# Side-chain recognition between a minibinder and a LysR family regulator

The target was a LysR family transcriptional regulator from Bacillota, possibly a single domain of it. Its site combined a helical surface with neighbouring strands and loops. The binder was a helical miniprotein of 90 residues.

Target sequence: MRYKLKIQIGNNEPNFGKGVVELLELCDKYGSLSKAYKEMGMSNSKAWKIIKRAQEDLGYELVHTTSGGSLGGGSQLTLEGKELVRKYKLFQEKIEMYSEQVFKEVFENE

Starting binder: SKELKKEIKELAEALLAFGEFKFVFDVIEMAGDFDEEKAKELAKKAEKAKGDPKKLVEIVMEAIENFDEKMALFLIDHLNVLLEEEEANQ

Backbone model:
Amino acid sequence: MRYKLKIQIGNNEPNFGKGVVELLELCDKYGSLSKAYKEMGMSNSKAWKIIKRAQEDLGYELVHTTSGGSLGGGSQLTLEGKELVRKYKLFQEKIEMYSEQVFKEVFENE
Amino acid sequence: SKELKKEIKELAEALLAFGEFKFVFDVIEMAGDFDEEKAKELAKKAEKAKGDPKKLVEIVMEAIENFDEKMALFLIDHLNVLLEEEEANQ
Repeated sequence: MRYKLKIQIGNNEPNFGKGVVELLELCDKYGSLSKAYKEMGMSNSKAWKIIKRAQEDLGYELVHTTSGGSLGGGSQLTLEGKELVRKYKLFQEKIEMYSEQVFKEVFENE
Repeated sequence: SKELKKEIKELAEALLAFGEFKFVFDVIEMAGDFDEEKAKELAKKAEKAKGDPKKLVEIVMEAIENFDEKMALFLIDHLNVLLEEEEANQ
């Protein structure tokens, strides 16, 4: 028997979850939000809505985008965005460790 | 800003010169966040304007009329990546 957790955080509308974290991590890796959501197979409209809604709920920016020609421009995480991703992953790690213990206690006791 | 909208216009013109017009519907979809009814009207216009780059540019510029700086920058990043892909396929 196995289980699955879905962890979402936020202020009023907990909509910051694994999908947003993956988008932000790929954005940081590529320096481009567009390359990130294209790799995830996500439309630009969906990516925009996800980032916009998370930023509005949290009250701060997660991504900063600059314009540019062929040599400049791109997207990078804000300091707040990097810190939130770090904290989310830490929270997820701790919860998964605890939930694994509880799952064994409840379902593997014969 | 006026500068960001000029950049969007130039990117749109470049993409259309490669024969890439699907991005026009991407732009219209983003505009739907402000006005779903206007976005539906623009989509119908864009379907009829396939093969007419000048009209498609006009539709793009109408769609972004109410974009703020953040939306415009997001779109510019999107269009730049699409243009890079078209240039790489030459």

The target's helices presented S34, K35, Y37, K38, N44, S45 and W48, with S32, E61, T65 and S67 nearby. Binder helices 2 and 5 faced this surface. All structures and binding outcomes were computed, not measured. Each design was made from the template, the best binder up to that point, and compared with it. Mutations always refer to the binder.

## 1. H78W + V81W

H78 hydrogen-bonded to target Y37 and rested against N44, while V81 lay against target S34 and K35. Grafting both tryptophans onto the template loosened its predicted grip, and they were dropped. No reliable pose emerged; two bulky rings on one helix face may have crowded the interface.

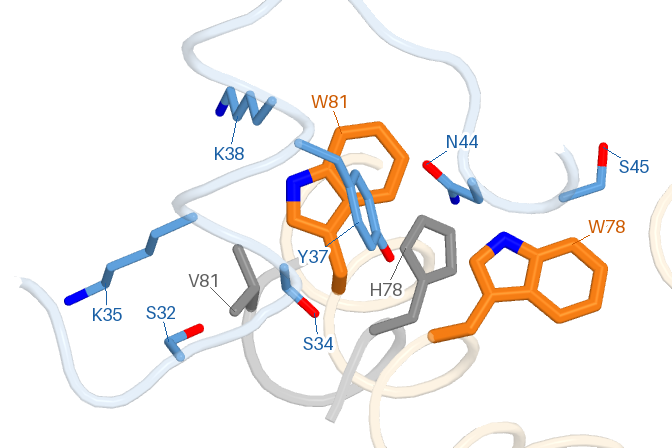
H78W and V81W near target S34, K35, Y37 and N44, with old side chains gray, new ones orange and target residues blue. Dashes in these pictures mark polar contacts in a single prediction; the text follows the consensus of the predictions, so the two can differ.

## 2. D33L + N80R

Binder D33 hydrogen-bonded to target W48 and touched K49; N80 grazed the target's G68 loop. With these mutations, predicted affinity increased, and the design became the template. The new leucine packed against W48, R80 only brushed the loop, and binder E29 gained a hydrogen bond to target S45. Leucine plausibly suited the broad indole surface, although neither mutation was tested alone.

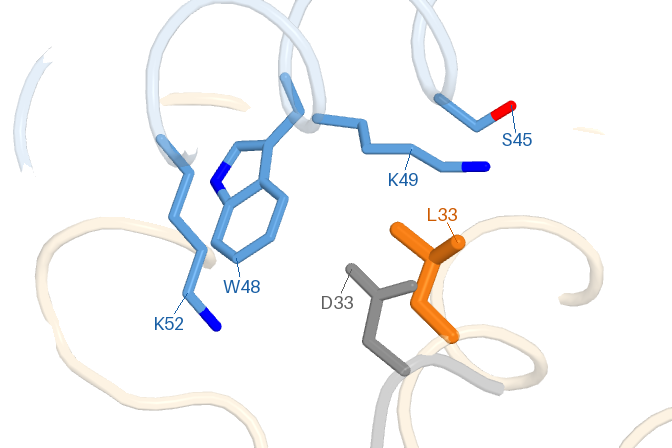
D33L beside target W48 and K49.

## 3. E7H + H78Y

E7 had no steady target contact, whereas H78 hydrogen-bonded to target Y37. Introducing both mutations gave roughly steady modelled binding, and the template stayed. H7 skimmed target S67, and Y78 lay against S34 and N44 without the Y37 bond. Binder E84 lost its salt bridge to target K35, but extra packing by the binder's L33 and L73 may have compensated.

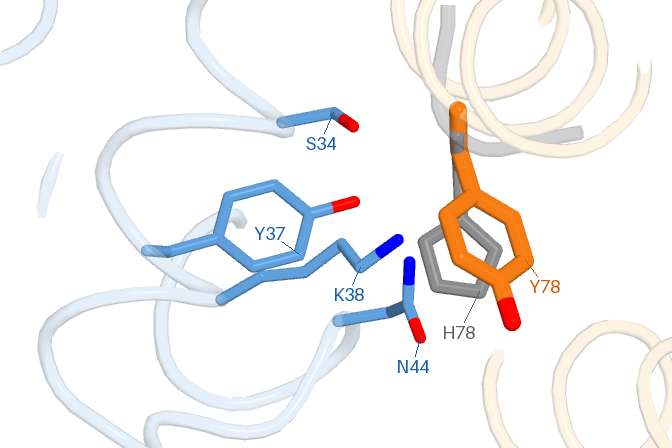
H78Y among target S34, Y37 and N44.

## 4. F74G + R80K

F74 sat among target L33, Y37, N44, A47 and W48, while R80 skirted the glycine-rich loop. The pair was predicted to make a far poorer binder and was discarded. The model found no dependable pose. Glycine probably emptied a largely hydrophobic pocket and destabilized the helix, a more drastic change than exchanging arginine for lysine.

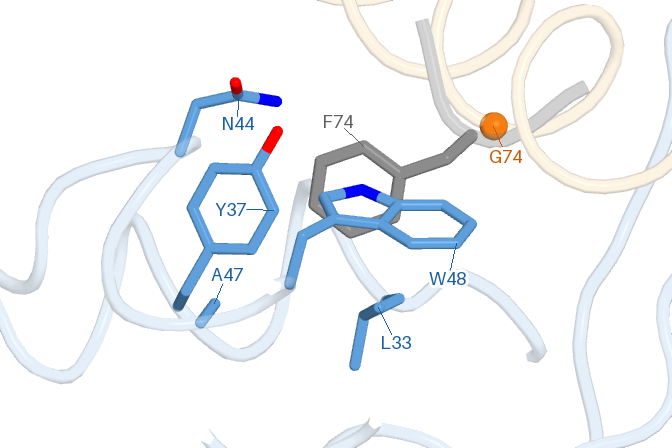
F74G amid target L33, Y37, A47 and W48.

## 5. K70Q + V81I

K70 formed a salt bridge with target E61, and V81 touched target S34, K35 and K38. In predicted binding, this design was inferior to the template and was set aside. Its placement was uncertain, so the lost charge could not be distinguished from the added bulk as a cause.

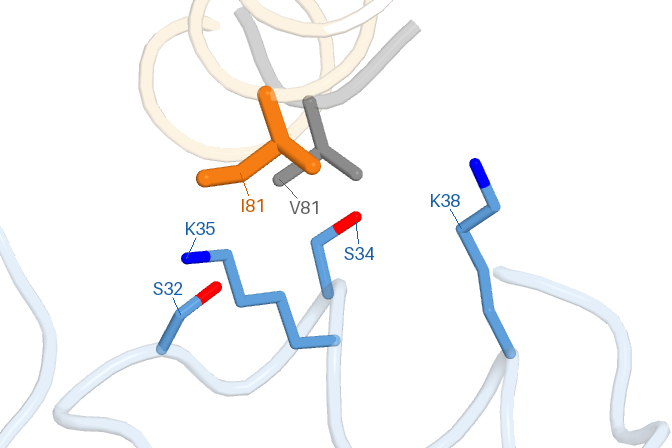
V81I facing target S34, K35 and K38.

## 6. E29D + L82N

E29 hydrogen-bonded to target S45, and L82 barely reached target K38. With both replaced, computed binding improved, and the design became the template. The shorter D29 largely withdrew from S45, while N82 hydrogen-bonded to K38. An amide oxygen can accept a bond from lysine, which may explain the gain, though the mutations were not separated.

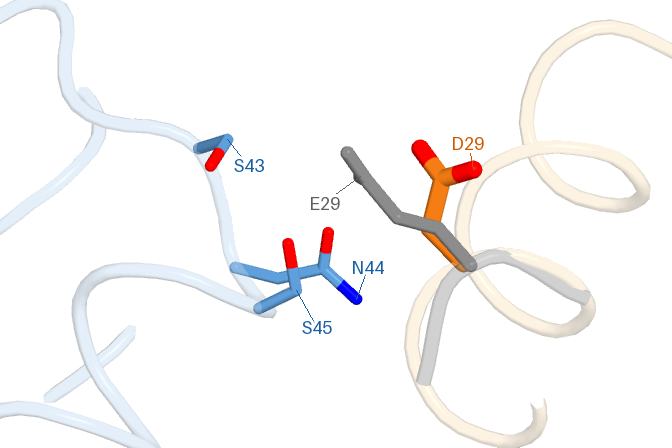
E29D near target N44 and S45.

## 7. D26S + L73Q

D26 made a backbone hydrogen bond with target N44, and L73 lay across target T65 and S67. Grafting on these mutations greatly loosened the predicted grip, so the template was kept. No convincing pose remained. Glutamine may have covered that surface less well than leucine, or serine may have disturbed the N44 contact.

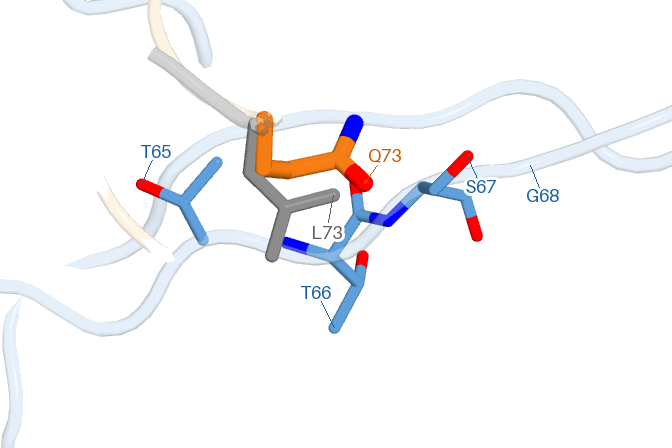
L73Q near target T65 and S67, with the variant laid onto the template's pose.

## 8. M30R + M71L

M30 rested on target N44 and S45, and M71 on target W48. Predicted affinity fell sharply, and neither mutation was retained. The binder could not be placed with confidence. Arginine may have brought charge too near the lysine-rich target, while branched leucine may have fitted the indole less readily than flexible methionine.

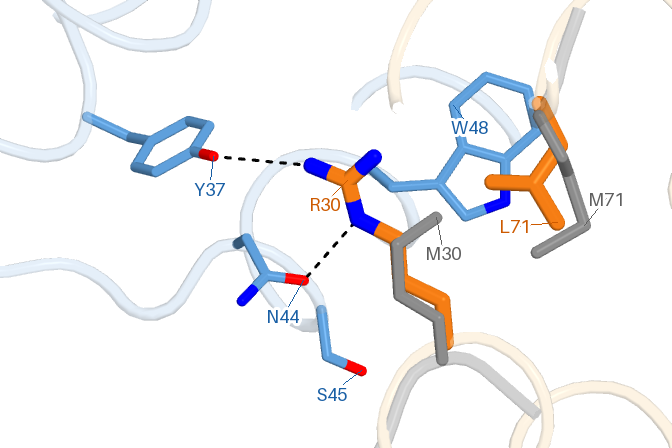
M30R and M71L near target N44, S45 and W48.

## 9. F74L + R80Y

F74 occupied the pocket between target Y37 and W48, and R80 lightly touched the loop. Introducing this pair gave much looser modelled binding, and it was dropped. L74 touched target W48 and T65 but lost L33, Y37, N44 and A47; Y80 settled against target L71 and G72. As with glycine, the likely problem was an underfilled pocket, although position 80 changed both times.

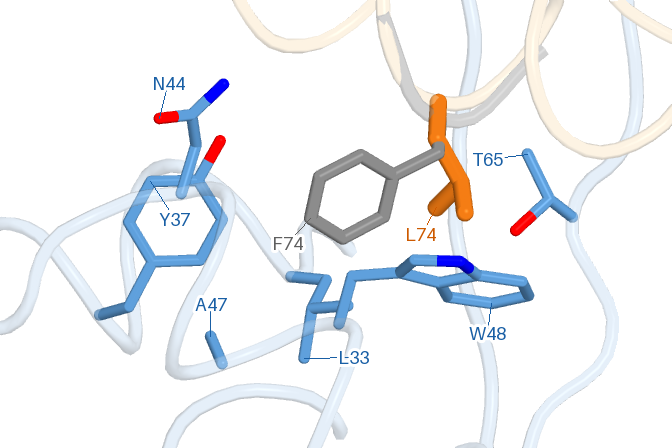
F74L with target L33, Y37, W48 and T65.

## 10. E7R + M30I

E7 grazed target S67 and G68, while M30 contacted target N44 and S45. The mutations were predicted to leave a poorer binder, and the template stood. R7 hydrogen-bonded to the target's G69 backbone, and I30 added contact with W48. However, binder K70 left W48 and F74 left target A47, suggesting that the additions disturbed existing packing.

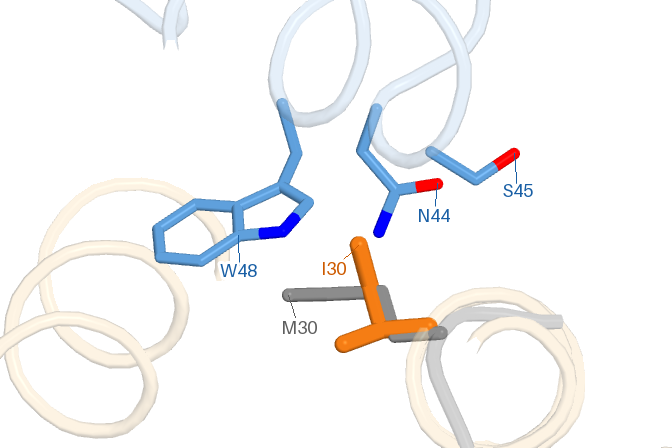
M30I against target N44, S45 and W48.

## 11. K70V + L73R

K70 paired with target E61 and leaned on W48; L73 covered target T65 and S67. In computed binding, this design was far inferior and was discarded. V70 kept the W48 contact without the salt bridge, while R73 touched T65 and hydrogen-bonded to S67. Together with L73Q, this suggested a preference for a nonpolar residue at 73, without isolating it.

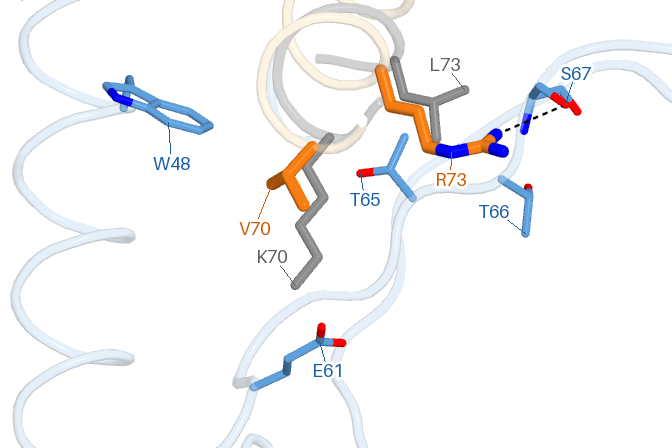
L73R and K70V near target W48, E61, T65 and S67.

## 12. K70R + R80E

K70 bridged to target E61, and R80 lay at the edge of the target's loop. With these mutations, predicted binding was severely compromised, and the template remained. No trustworthy pose was available to explain why. Arginine preserved the charge at 70, so the charge reversal at 80 was a reasonable but unproven suspect.

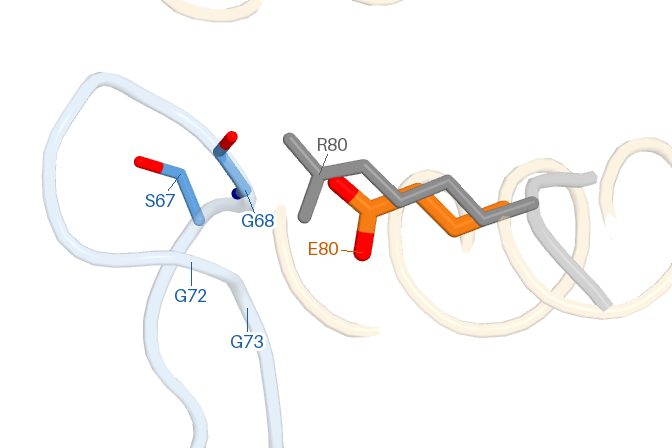
R80E beside target S67, G68, G72 and G73.

## 13. F23S + D77E

F23 made no steady target contact. D77 hydrogen-bonded to target S32 and the backbone of target L33 and S34. Grafting on both mutations improved the predicted grip, and this design became the template. S23 stayed out of contact. E77 kept the S32 and L33 bonds, packed against S32, S34 and G74, and added a bond to S75. Glutamate's longer reach probably helped, although an indirect effect of F23S remained possible.

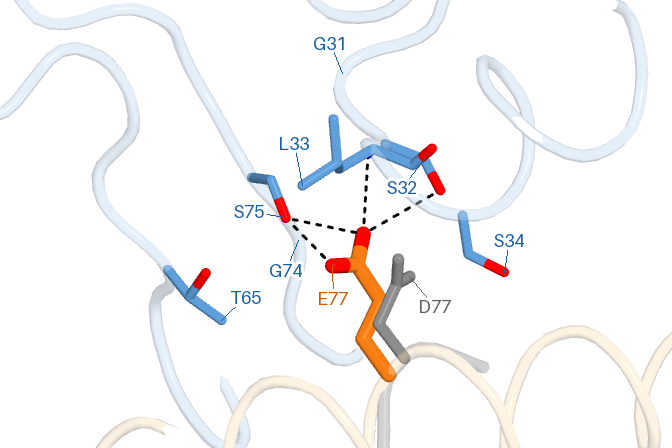
D77E among target S32, L33, S34, G74 and S75.

## 14. E41R + E69P

Neither E41, in helix 3, nor E69, in helix 5, steadily touched the target. Predicted affinity decreased greatly, and the pair was dropped. No secure pose was found, and lost side-chain contacts offered no explanation. Proline may have distorted helix 5, which carried much of the interface.

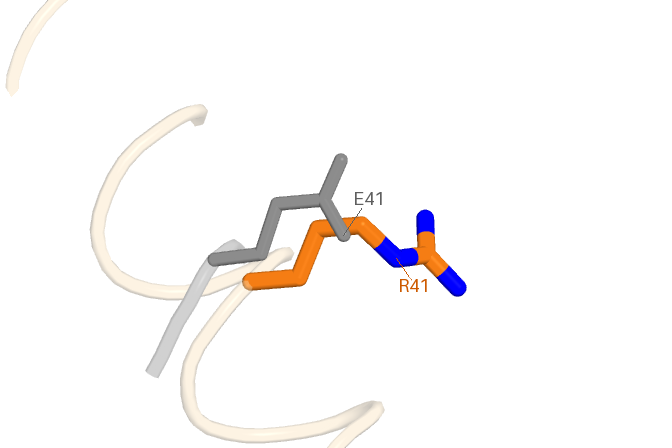
E41R in the variant laid onto the template's pose, with no target residue close enough to draw.

## 15. E20N + K70Q

E20 lay in a loop without steady target contact, and K70 formed its salt bridge with target E61. Introducing both left modelled binding about steady, so the template stayed. N20 gained no contact, Q70 merely brushed target W48, and binder R80 bonded to the target's G69 backbone. The salt bridge appeared dispensable here, perhaps offset by that new bond.

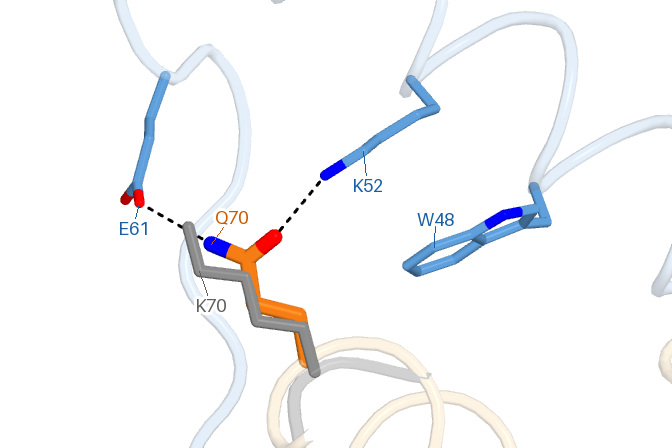
K70Q near target W48, K52 and E61.

## 16. G32A + K70Q

Binder G32 had no steady target contact, while K70 paired with target E61. The mutations were predicted to leave binding essentially unchanged and were not adopted. A32 made no steady contact either, and Q70 packed against W48 and hydrogen-bonded to E61. This second tolerance of glutamine pointed to V81I as the likelier liability in design 5, although the template had since changed.

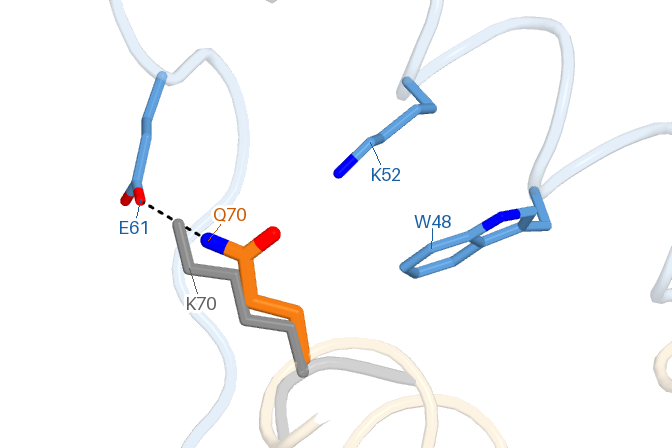
K70Q with target W48 and E61.

## 17. E77K + E85K

E77 hydrogen-bonded to target S32, S75 and the L33 backbone, and E85 formed a salt bridge with target K38. In predicted binding, the design was far inferior, and the template was retained. It yielded no credible pose. Lysine at 77 could not accept hydrogen bonds as the carboxylate had, and lysine at 85 probably repelled K38.

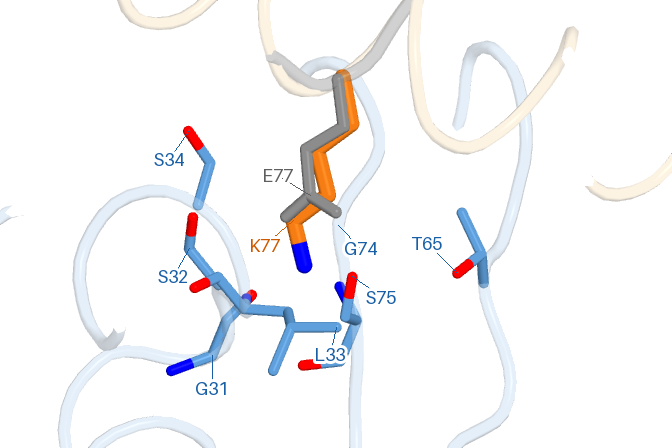
E77K near target S32, L33 and S75, with the variant laid onto the template's pose.

## What the target favored

Design 13 was the best overall, carrying D33L + N80R, E29D + L82N and F23S + D77E. It was predicted to bind far better than the starting binder, through a confidently modelled interface.

Final binder: SKELKKEIKELAEALLAFGEFKSVFDVIDMAGLFDEEKAKELAKKAEKAKGDPKKLVEIVMEAIENFDEKMALFLIEHLRVNLEEEEANQ

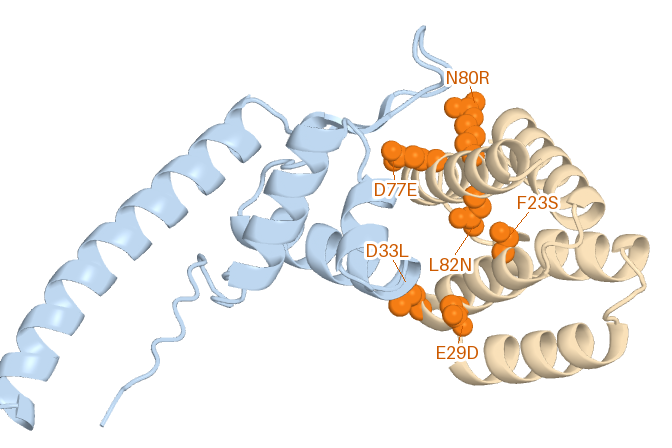
The final complex, with the target pale blue, the binder pale orange and side chains differing from the start as orange spheres.

Because mutations came in pairs, individual preferences remained inferences. The predictions favored a hydrophobic centre: the binder's aromatic F74 between target Y37 and W48, its M30, L33 and M71 around W48, and its nonpolar L73 against target S67.

Around that centre, they favored hydrogen-bond acceptors. Binder E77 engaged target S32, S75 and the L33 backbone, while N82 and acidic E85 met target K38. Binder D26 contacted target N44, and compact V81 fitted against target S34, K35 and K38. Position 78 tolerated histidine or tyrosine, and position 70 lysine or glutamine. Arginine at 80 was best kept, since every design replacing it fared far worse despite its light contacts.

The predictions argued against shrinking F74, polar residues at 73, added bulk at 81, positive charge at 30, 77 or 85, and proline in helix 5.